Side-chain replacements in a minibinder against inositol-1-monophosphatase

The target is inositol-1-monophosphatase from Geovibrionaceae.

Target sequence: MITKIEKAVRKAGEHLLDGFNGIKEVSFKGKIDLVTQYDVAVEKILMEELSFLTPEYSFVAEETANEKSDNNKVIYIDPIDGTTNFVHGFPFCCISVGVYDKTEGLCGVVYNPVMGEMYKAEKGGGAYLNDERISASIKSDLSDCLIATGFPCGDNYSTTPEMLIILGRILAETRGIRRAGSAALDLCYTAKGVFDAFYEFNLSPWDIAAGKIIAIESGAKVTGLEISESADLYEKFILSSSTPLHSKIHKLIFS

Starting binder sequence: QMDPMTFNLIMWLLEILEMLREQRERNDDGDDDERERNEELEELVERLIDRVAEQDAEWRAMRGQ

Predicted structure:
């Protein structure tokens, strides 16, 4: 299963990379049209290459109208995670594919073709970057930690005060915060121990499906609002971190 | 020289600050409690920008020395 998914993602990643290199040569108005075209094209390539999993598995993907499926077996696709980064030529963008049976993550692939980073994991098999084993951080001291987060773009003030208060708590206790612009890659960077934690509110299931599997298989703890439960893909909050830090960071966020 | 991911955070905080300042200008005759809360948020955002920039400068100084 994962070998065929990796192959499909590499093929789709060639198209993403062509778009990333080509978008530099158009006006800003043309960039918005192009990123929309590349999102649709990359998703179409993925659906075609992954059709060997259908009809047993159903697709849930960013560019389709399907935000949820009644099927227990689902393939979650984000064709370009980090589209703002893509438009602006910042190389922190990726393809994300996660395969689930009910709540059980079976395998995940996150591919950043711009930086040449293939992240993958199967349940029980560990986490890998370019076929080399990776592991989450084991830090236990907040003062040594880099924390990743992200925010929705836009004009909604209703959640901004809480996010600002949380930022203040994190900055006071840690080495710093990073806003990289891709939730899937933030989870992968937690999985390889570059970030010690990642938290974000209001993500879609395709943003986190693959990265969650990779982070868990790296030894990270990944929860939603309830610290004792693995994160559900449809929850409004995710926290991935080194296991020793997890309760400390959760308390810091929700204190 | 600033880390790009740190720069992204500062740019987001500056966007928030701009929106809060615009809201203050639109709501100058509004509810006193709302105005006070928005002024507190502006001050918080300004402190966050300063702290993020300070942490980045400290990090760069450790590497550059």
């Amino acid at each position: 299963m994962i070998t065929k998914i990796e192959k499909a993602v590499r093929k789709a990643g060639e198209h993403l990379l062509d778009g990333f290199n080509g978008i530099k040569e158009v006006s800003f108005k043309g960039k918005i049209d192009l990123v929309t075209q590349y999102d649709v094209a990359v998703e179409k390539i993925l659906m075609e290459e992954l059709s060997f999993l259908t009809p047993e598995y159903s697709f849930v993907a960013e560019e389709t109208a399907n935000e949820k499926s009644d099927n227990n077996k689902v393939i979650y696709i984000d064709p370009i995670d980090g589209t703002t980064n893509f438009v602006h030529g910042f190389p922190f963008c990726c393809i994300s594919v996660g395969v689930y049976d009910k709540t059980e993550g079976l395998c995940g692939v996150v591919y950043n073709p711009v930086m040449g980073e293939m992240y993958k994991a199967e349940k029980g098999g560990g986490a890998y970057l370019n076929d080399e084993r990776i592991s989450a951080s084991i830090k236990s001291d907040l003062s040594d930690c880099l924390i990743a987060t992200g925010f929705p773009c836009g004009d909604n003030y209703s959640t901004t005060p809480e996010m600002l208060i949380i930022l203040g708590r994190i900055l006071a206790e840690t080495r710093g915060i990073r806003r990289a612009g891709s939730a899937a890659l933030d989870l992968c960077y937690t999985a390889k121990g570059v970030f010690d934690a990642f938290y974000e509110f209001n993500l879609s299931p395709w943003d986190i499906a693959a990265g969650k599997i990779i982070a868990i298989e790296s030894g990270a703890k990944v929860t939603g609002l309830e610290i004792s439960e693995s994160a559900d893909l449809y929850e409004k909050f995710i926290l991935s971190s080194s296991t020793p830090l997890h309760s400390k960071i959760h308390k810091l966020i929700f204190s | 020289q600033m880390d790009p991911m740190t720069f992204n955070l500062i740019m987001w905080l500056l966007e928030i600050l701009e929106m809060l300042r615009e809201q203050r200008e639109r709501n100058d005759d509004g509810d006193d409690d709302e105005r006070e809360r928005n002024e507190e948020l502006e001050e918080l955002v300004e402190r966050l920008i300063d702290r993020v920039a300070e942490q980045d400068a400290e990090w760069r100084a450790m590497r550059g020395q």

All structures and binding outcomes here are computational predictions, not experimental measurements.

The first round changes the binder's Met19 to Tyr, which is predicted to leave binding about the same. Either side chain, on the first helix, rests against the target's Tyr157. The binder's Glu15 gains a hydrogen bond to that tyrosine, while its Leu44 loses contact with the target's Ile165. The parent sequence, meaning the best design so far, stays as it is.

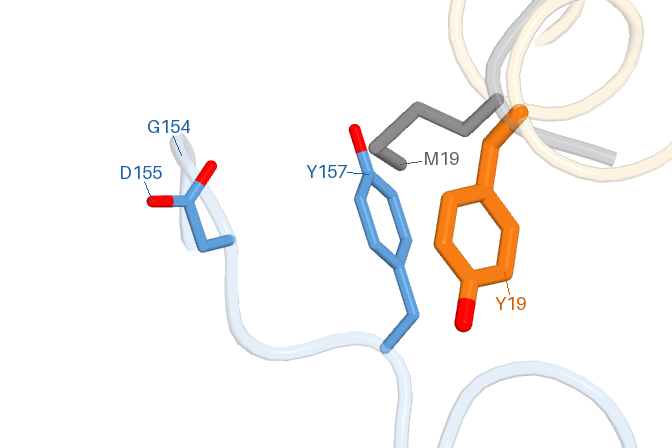
Met19 to Tyr near the target's Gly154, Asp155 and Tyr157, with the old side chain gray, the new one orange and target residues blue. Each close-up shows one of several predicted models, with close polar atoms joined by dashes; the text counts only contacts that most of the models share.

Leu41 to Tyr, on the binder's second helix, seems to hurt binding in the prediction. Leucine sits against the target's Pro161, whereas the tyrosine variant cannot be placed reliably on the target. A long, rigid ring may be too much for this spot, and the parent keeps leucine.

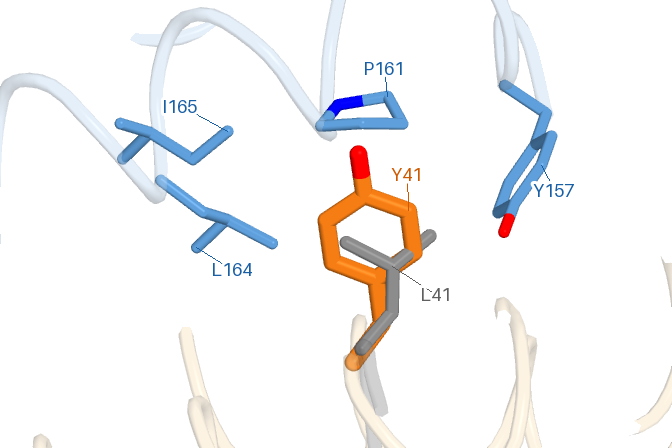
Leu41 to Tyr, with the target's Tyr157, Pro161, Leu164 and Ile165.

Leu48 to Ile, further along that helix, impairs predicted binding and is dropped. Leucine touches the target's Leu164 and Leu167; isoleucine keeps Leu164 but trades Leu167 for Gly168 and Leu171. The backbone hydrogen bond between the binder's Met5 and the target's Arg179 also disappears. The two side chains are equally large, so the position of the branch probably matters.

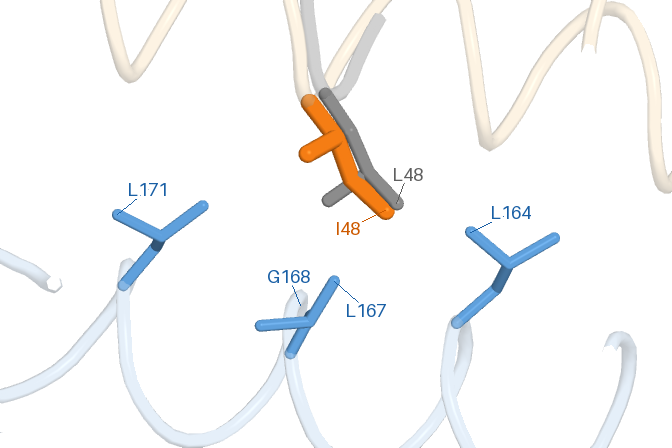
Leu48 to Ile, with the target's Leu164, Leu167, Gly168 and Leu171.

On the next prediction, Glu58 to Gln in the binder's second helix would make binding weaker. Neither residue touches the target consistently, yet the binder's Met5 loses its backbone bond to the target's Arg179, and its Leu9 loses the target's Phe151. Local contacts don't explain these distant changes. Glutamate stays.

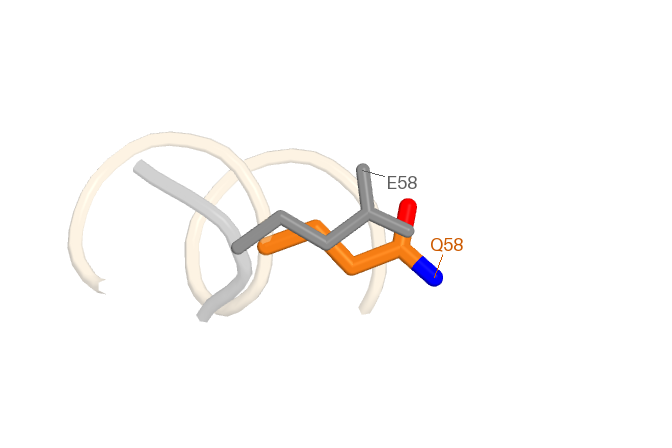
Glu58 to Gln, with no target residue near enough to be drawn.

Trp12 to Phe, in the binder's first helix, appears to harm modelled binding. Tryptophan lies against the target's Phe151, Leu164 and Arg179, and with phenylalanine no dependable complex emerges. The smaller ring presumably cannot span the same surface, so the parent retains tryptophan.

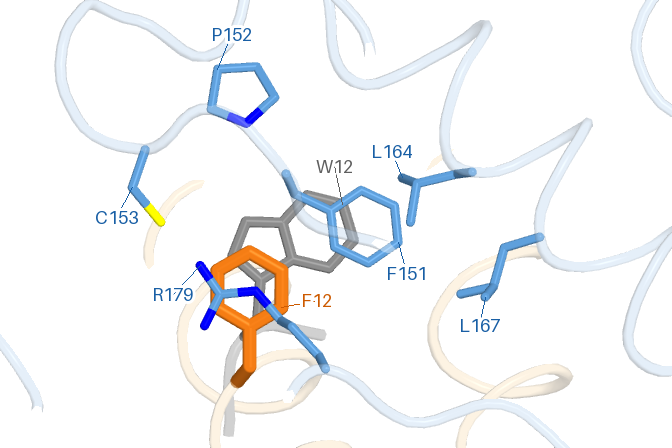
Trp12 to Phe, with the target's Phe151, Pro152, Cys153, Leu164, Leu167 and Arg179.

Leu9 to Met, one turn earlier in the binder, also lowers predicted binding and is discarded. Leucine fills a hydrophobic patch formed by the target's Phe151, Leu167 and Ile177, while the methionine variant has no clear binding position. Methionine is greasy too, which suggests that the patch favors leucine's compact, branched shape.

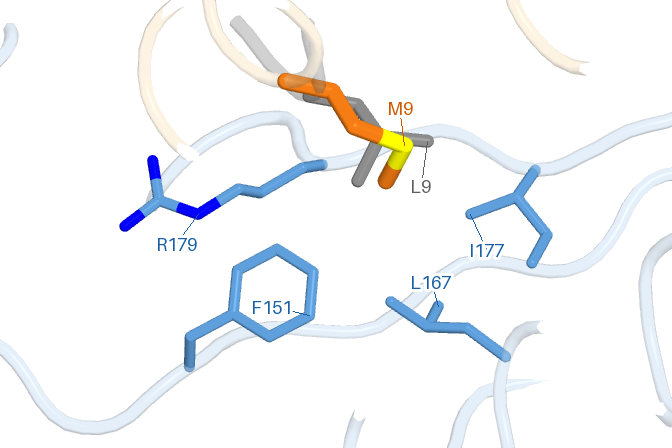
Leu9 to Met, with the target's Phe151, Leu167, Ile177 and Arg179.

Val45 to Ala, on the binder's second helix, is predicted to make binding stronger. Valine presses on the target's Leu164, which alanine only grazes, and the binder's Asn8 gains a hydrogen bond from its backbone to the target's Arg179. Alanine suits a helix better, and its smaller size may let the binder settle more comfortably. Ala45 enters the parent sequence.

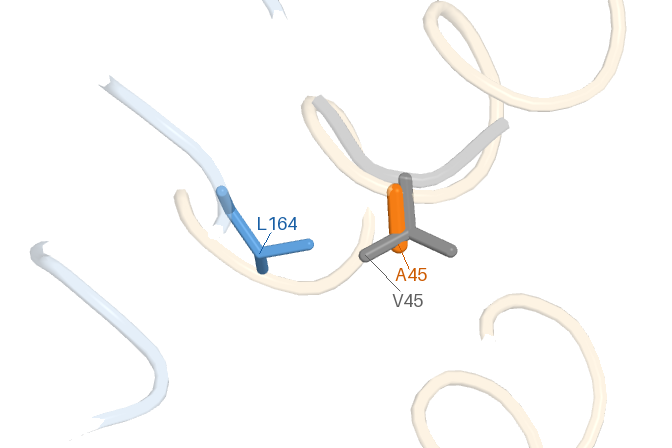
Val45 to Ala, with the target's Leu164.

Asn8 to Ala, in the binder's first helix, seems to hurt modelled binding badly. Asparagine lies against the target's Arg179 and hydrogen-bonds to its backbone, in addition to the bond just gained. Alanine has no side-chain amide to offer, which probably explains why the variant finds no reliable placement. Asn8 stays.

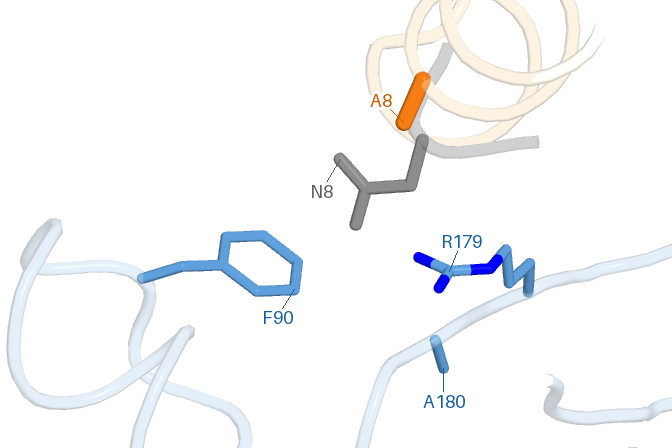
Asn8 to Ala, with the target's Phe90, Arg179 and Ala180.

Arg51 to Trp, on the binder's second helix, sharply impairs predicted binding and is not kept. Arginine touches the target's Leu171, and the tryptophan variant gives no trustworthy complex. A flexible arginine can lay its carbon stem on a leucine and leave its charge in water, whereas a bulky indole may not fit.

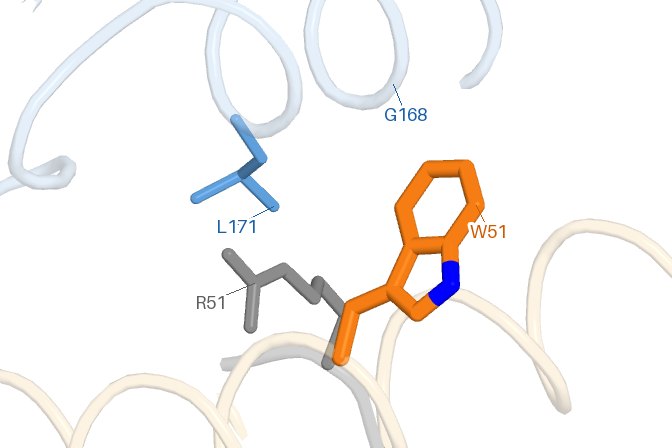
Arg51 to Trp, with the target's Gly168 and Leu171.

Back at the binder's position 9, Leu9 to Gln would make binding far weaker on this prediction. It puts a polar amide where leucine meets the target's Phe151, Leu167 and Ile177, and the binding arrangement becomes uncertain. Like methionine, glutamine lacks leucine's shape, and burying its amide probably adds a further cost. Leucine remains.

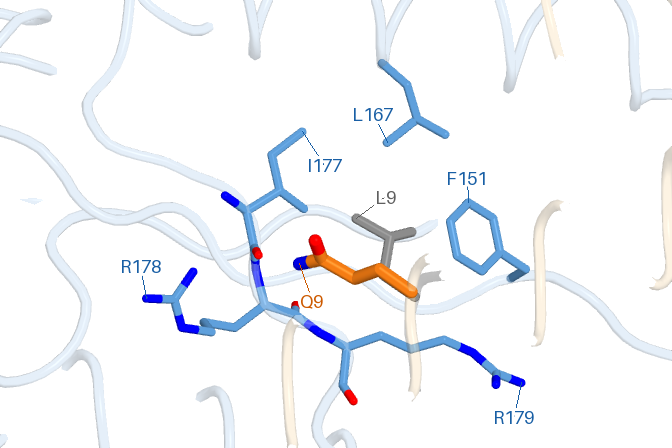
Leu9 to Gln, with the variant laid onto the earlier design's pose beside the target's Phe151, Leu167, Ile177, Arg178 and Arg179.

Trp59 to Glu, late in the binder's second helix, seems to matter little for predicted binding. Tryptophan leans on the target's Arg175, while glutamate forms a salt bridge with its Arg178. The binder's Gln55 also loses a hydrogen bond to the backbone of the target's Thr174. The gain and losses may roughly cancel, and the parent is unchanged.

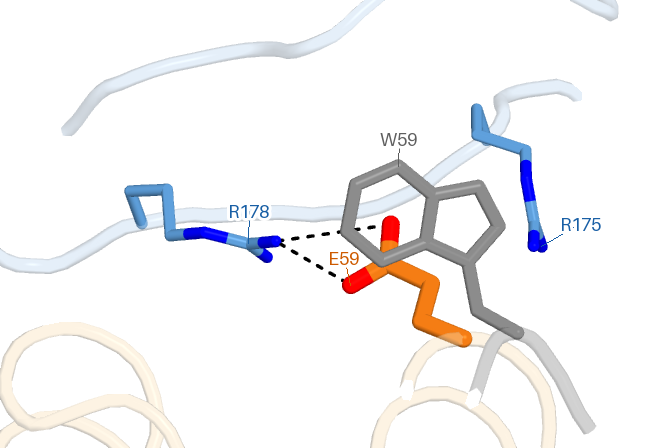
Trp59 to Glu, with the target's Arg175 and Arg178.

Met5 to Leu, near the start of the binder's first helix, causes a large drop in predicted binding. Methionine nestles among the target's Phe92, Arg178, Ala180 and Phe195, and its backbone bonds to that of Arg179. The leucine variant cannot be positioned with confidence. This pocket probably needs a longer, unbranched chain, so Met5 stays.

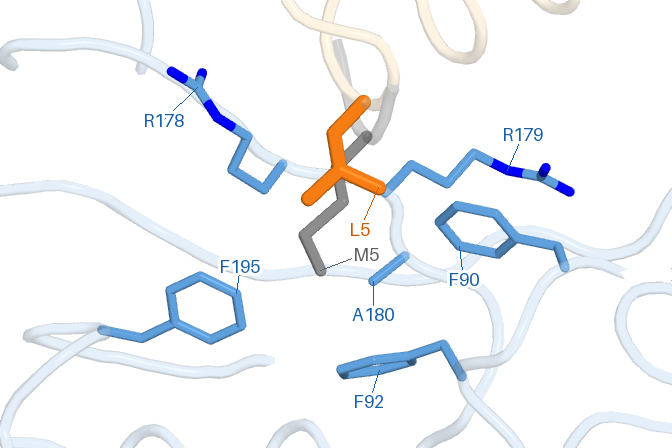
Met5 to Leu, with the target's Phe90, Phe92, Arg178, Arg179, Ala180 and Phe195.

The binder's Leu48 to Thr is expected to make binding much weaker and is dropped. Leucine's contacts with the target's Leu164 and Leu167 give way to an unresolved binding mode. Threonine, like isoleucine, branches right next to the backbone, which may be unwelcome here, and it is also smaller and more polar.

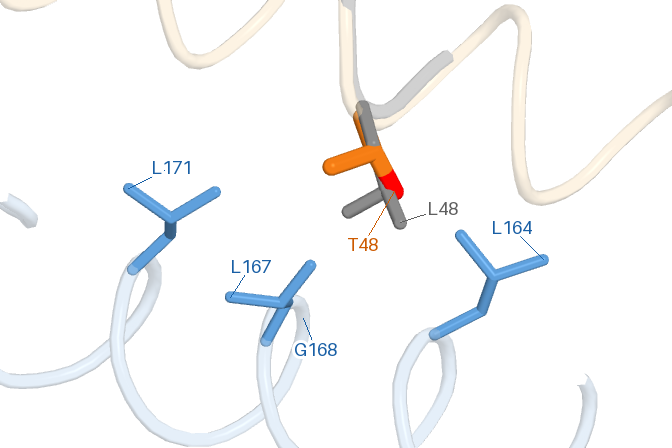
Leu48 to Thr, with the target's Leu164, Leu167, Gly168 and Leu171.

Ile16 to Val, in the binder's first helix, seems to help modelled binding. Both residues touch the target's Thr160 and Leu164, but the binder's Ala45 now sits properly against Leu164 as well. Removing one carbon may allow the two helices to close more snugly around that leucine. Val16 joins the parent sequence.

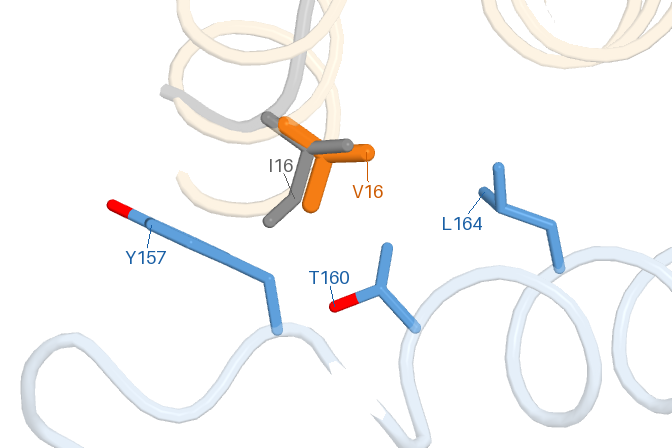
Ile16 to Val, with the target's Tyr157, Thr160 and Leu164.

Gln23 to Glu, further along the same helix, improves predicted binding and is carried forward. Glutamine only brushes the target's Tyr157, while glutamate lies against it. The binder's Trp12 also gains contacts with the target's Gly154 and Thr160, plus a hydrogen bond to the backbone of Pro152. The benefit may come from better seating along this loop, though the contacts don't show why a negative charge would cause that.

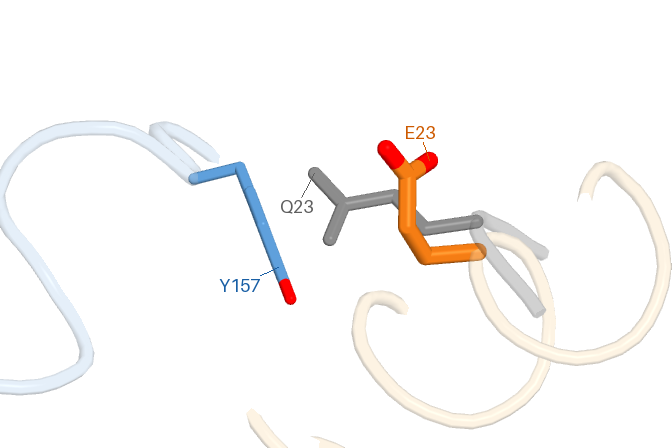
Gln23 to Glu, with the target's Tyr157.

On this round's prediction, Asn38 to Ile in the binder's second helix would make binding stronger. Asparagine hydrogen-bonds to the target's Tyr157, whereas isoleucine packs against it, and the binder's Trp12 picks up the target's Leu167. Covering the ring with a nonpolar group is plausibly worth more than a hydrogen bond that water can replace. The parent sequence takes Ile38.

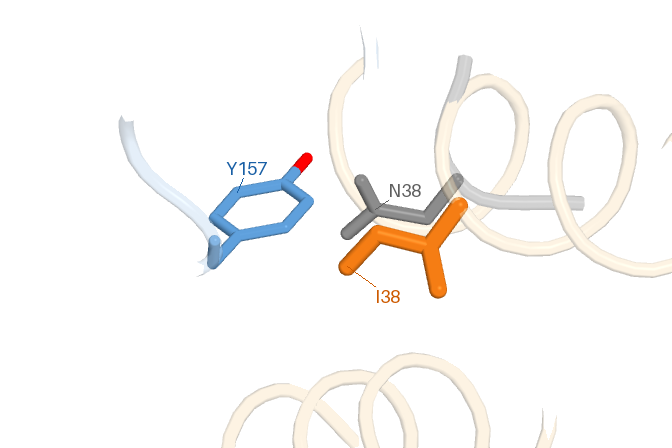
Asn38 to Ile, with the target's Tyr157.

Met11 to Glu, on the binder's first helix, seems to make little difference to predicted binding. Neither side chain keeps up any contact with the target, which is probably why a charge is tolerated. The parent keeps methionine.

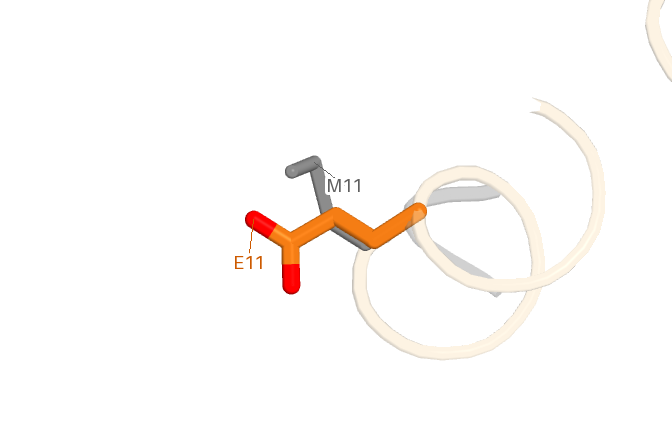
Met11 to Glu, with no target residue close enough to be drawn.

The best design overall carries Val45 to Ala, Ile16 to Val, Gln23 to Glu and Asn38 to Ile. It is predicted to bind far better than the starting binder, with a confidently modelled interface.

Final binder sequence: QMDPMTFNLIMWLLEVLEMLREERERNDDGDDDERERIEELEELAERLIDRVAEQDAEWRAMRGQ

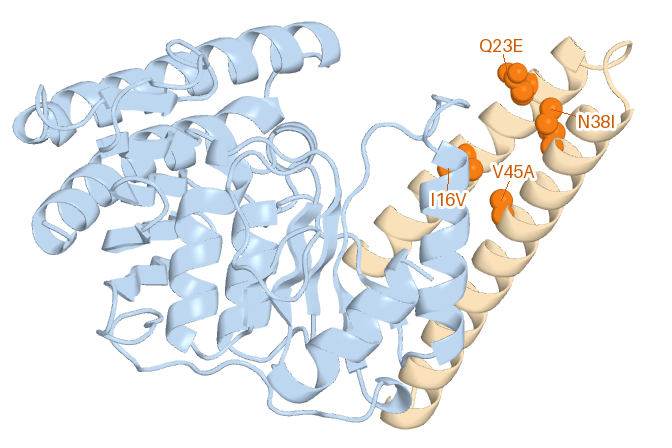
The whole final complex, with the target pale blue, the binder pale orange and the side chains that differ from the start as orange spheres.

For this target, the predictions favor a closely fitted anchor on the binder's first helix. That means a slender methionine at position 5 beside the target's Phe92 and Phe195, an asparagine at 8 to bond with the backbone of its Arg179, a leucine at 9 against its Leu167 and Ile177, and a full-sized tryptophan at 12 reaching its Phe151 and the adjoining loop.

Along the target's helix, they favor binder leucines at 41 and 48, with the smaller Val16 and Ala45 flanking the target's Leu164. Around the target's Tyr157, they favor glutamate at binder position 23 and nonpolar isoleucine at 38. Binder positions 11, 19 and 59 tolerate the replacements tried.

The predictions argue against large aromatics at binder positions 41 and 51, polar groups at 9 and 48, and even conservative swaps at 5, 9, 12 and 48. They also prefer glutamate to glutamine at 58, a reminder that a residue outside the interface is not always free to change.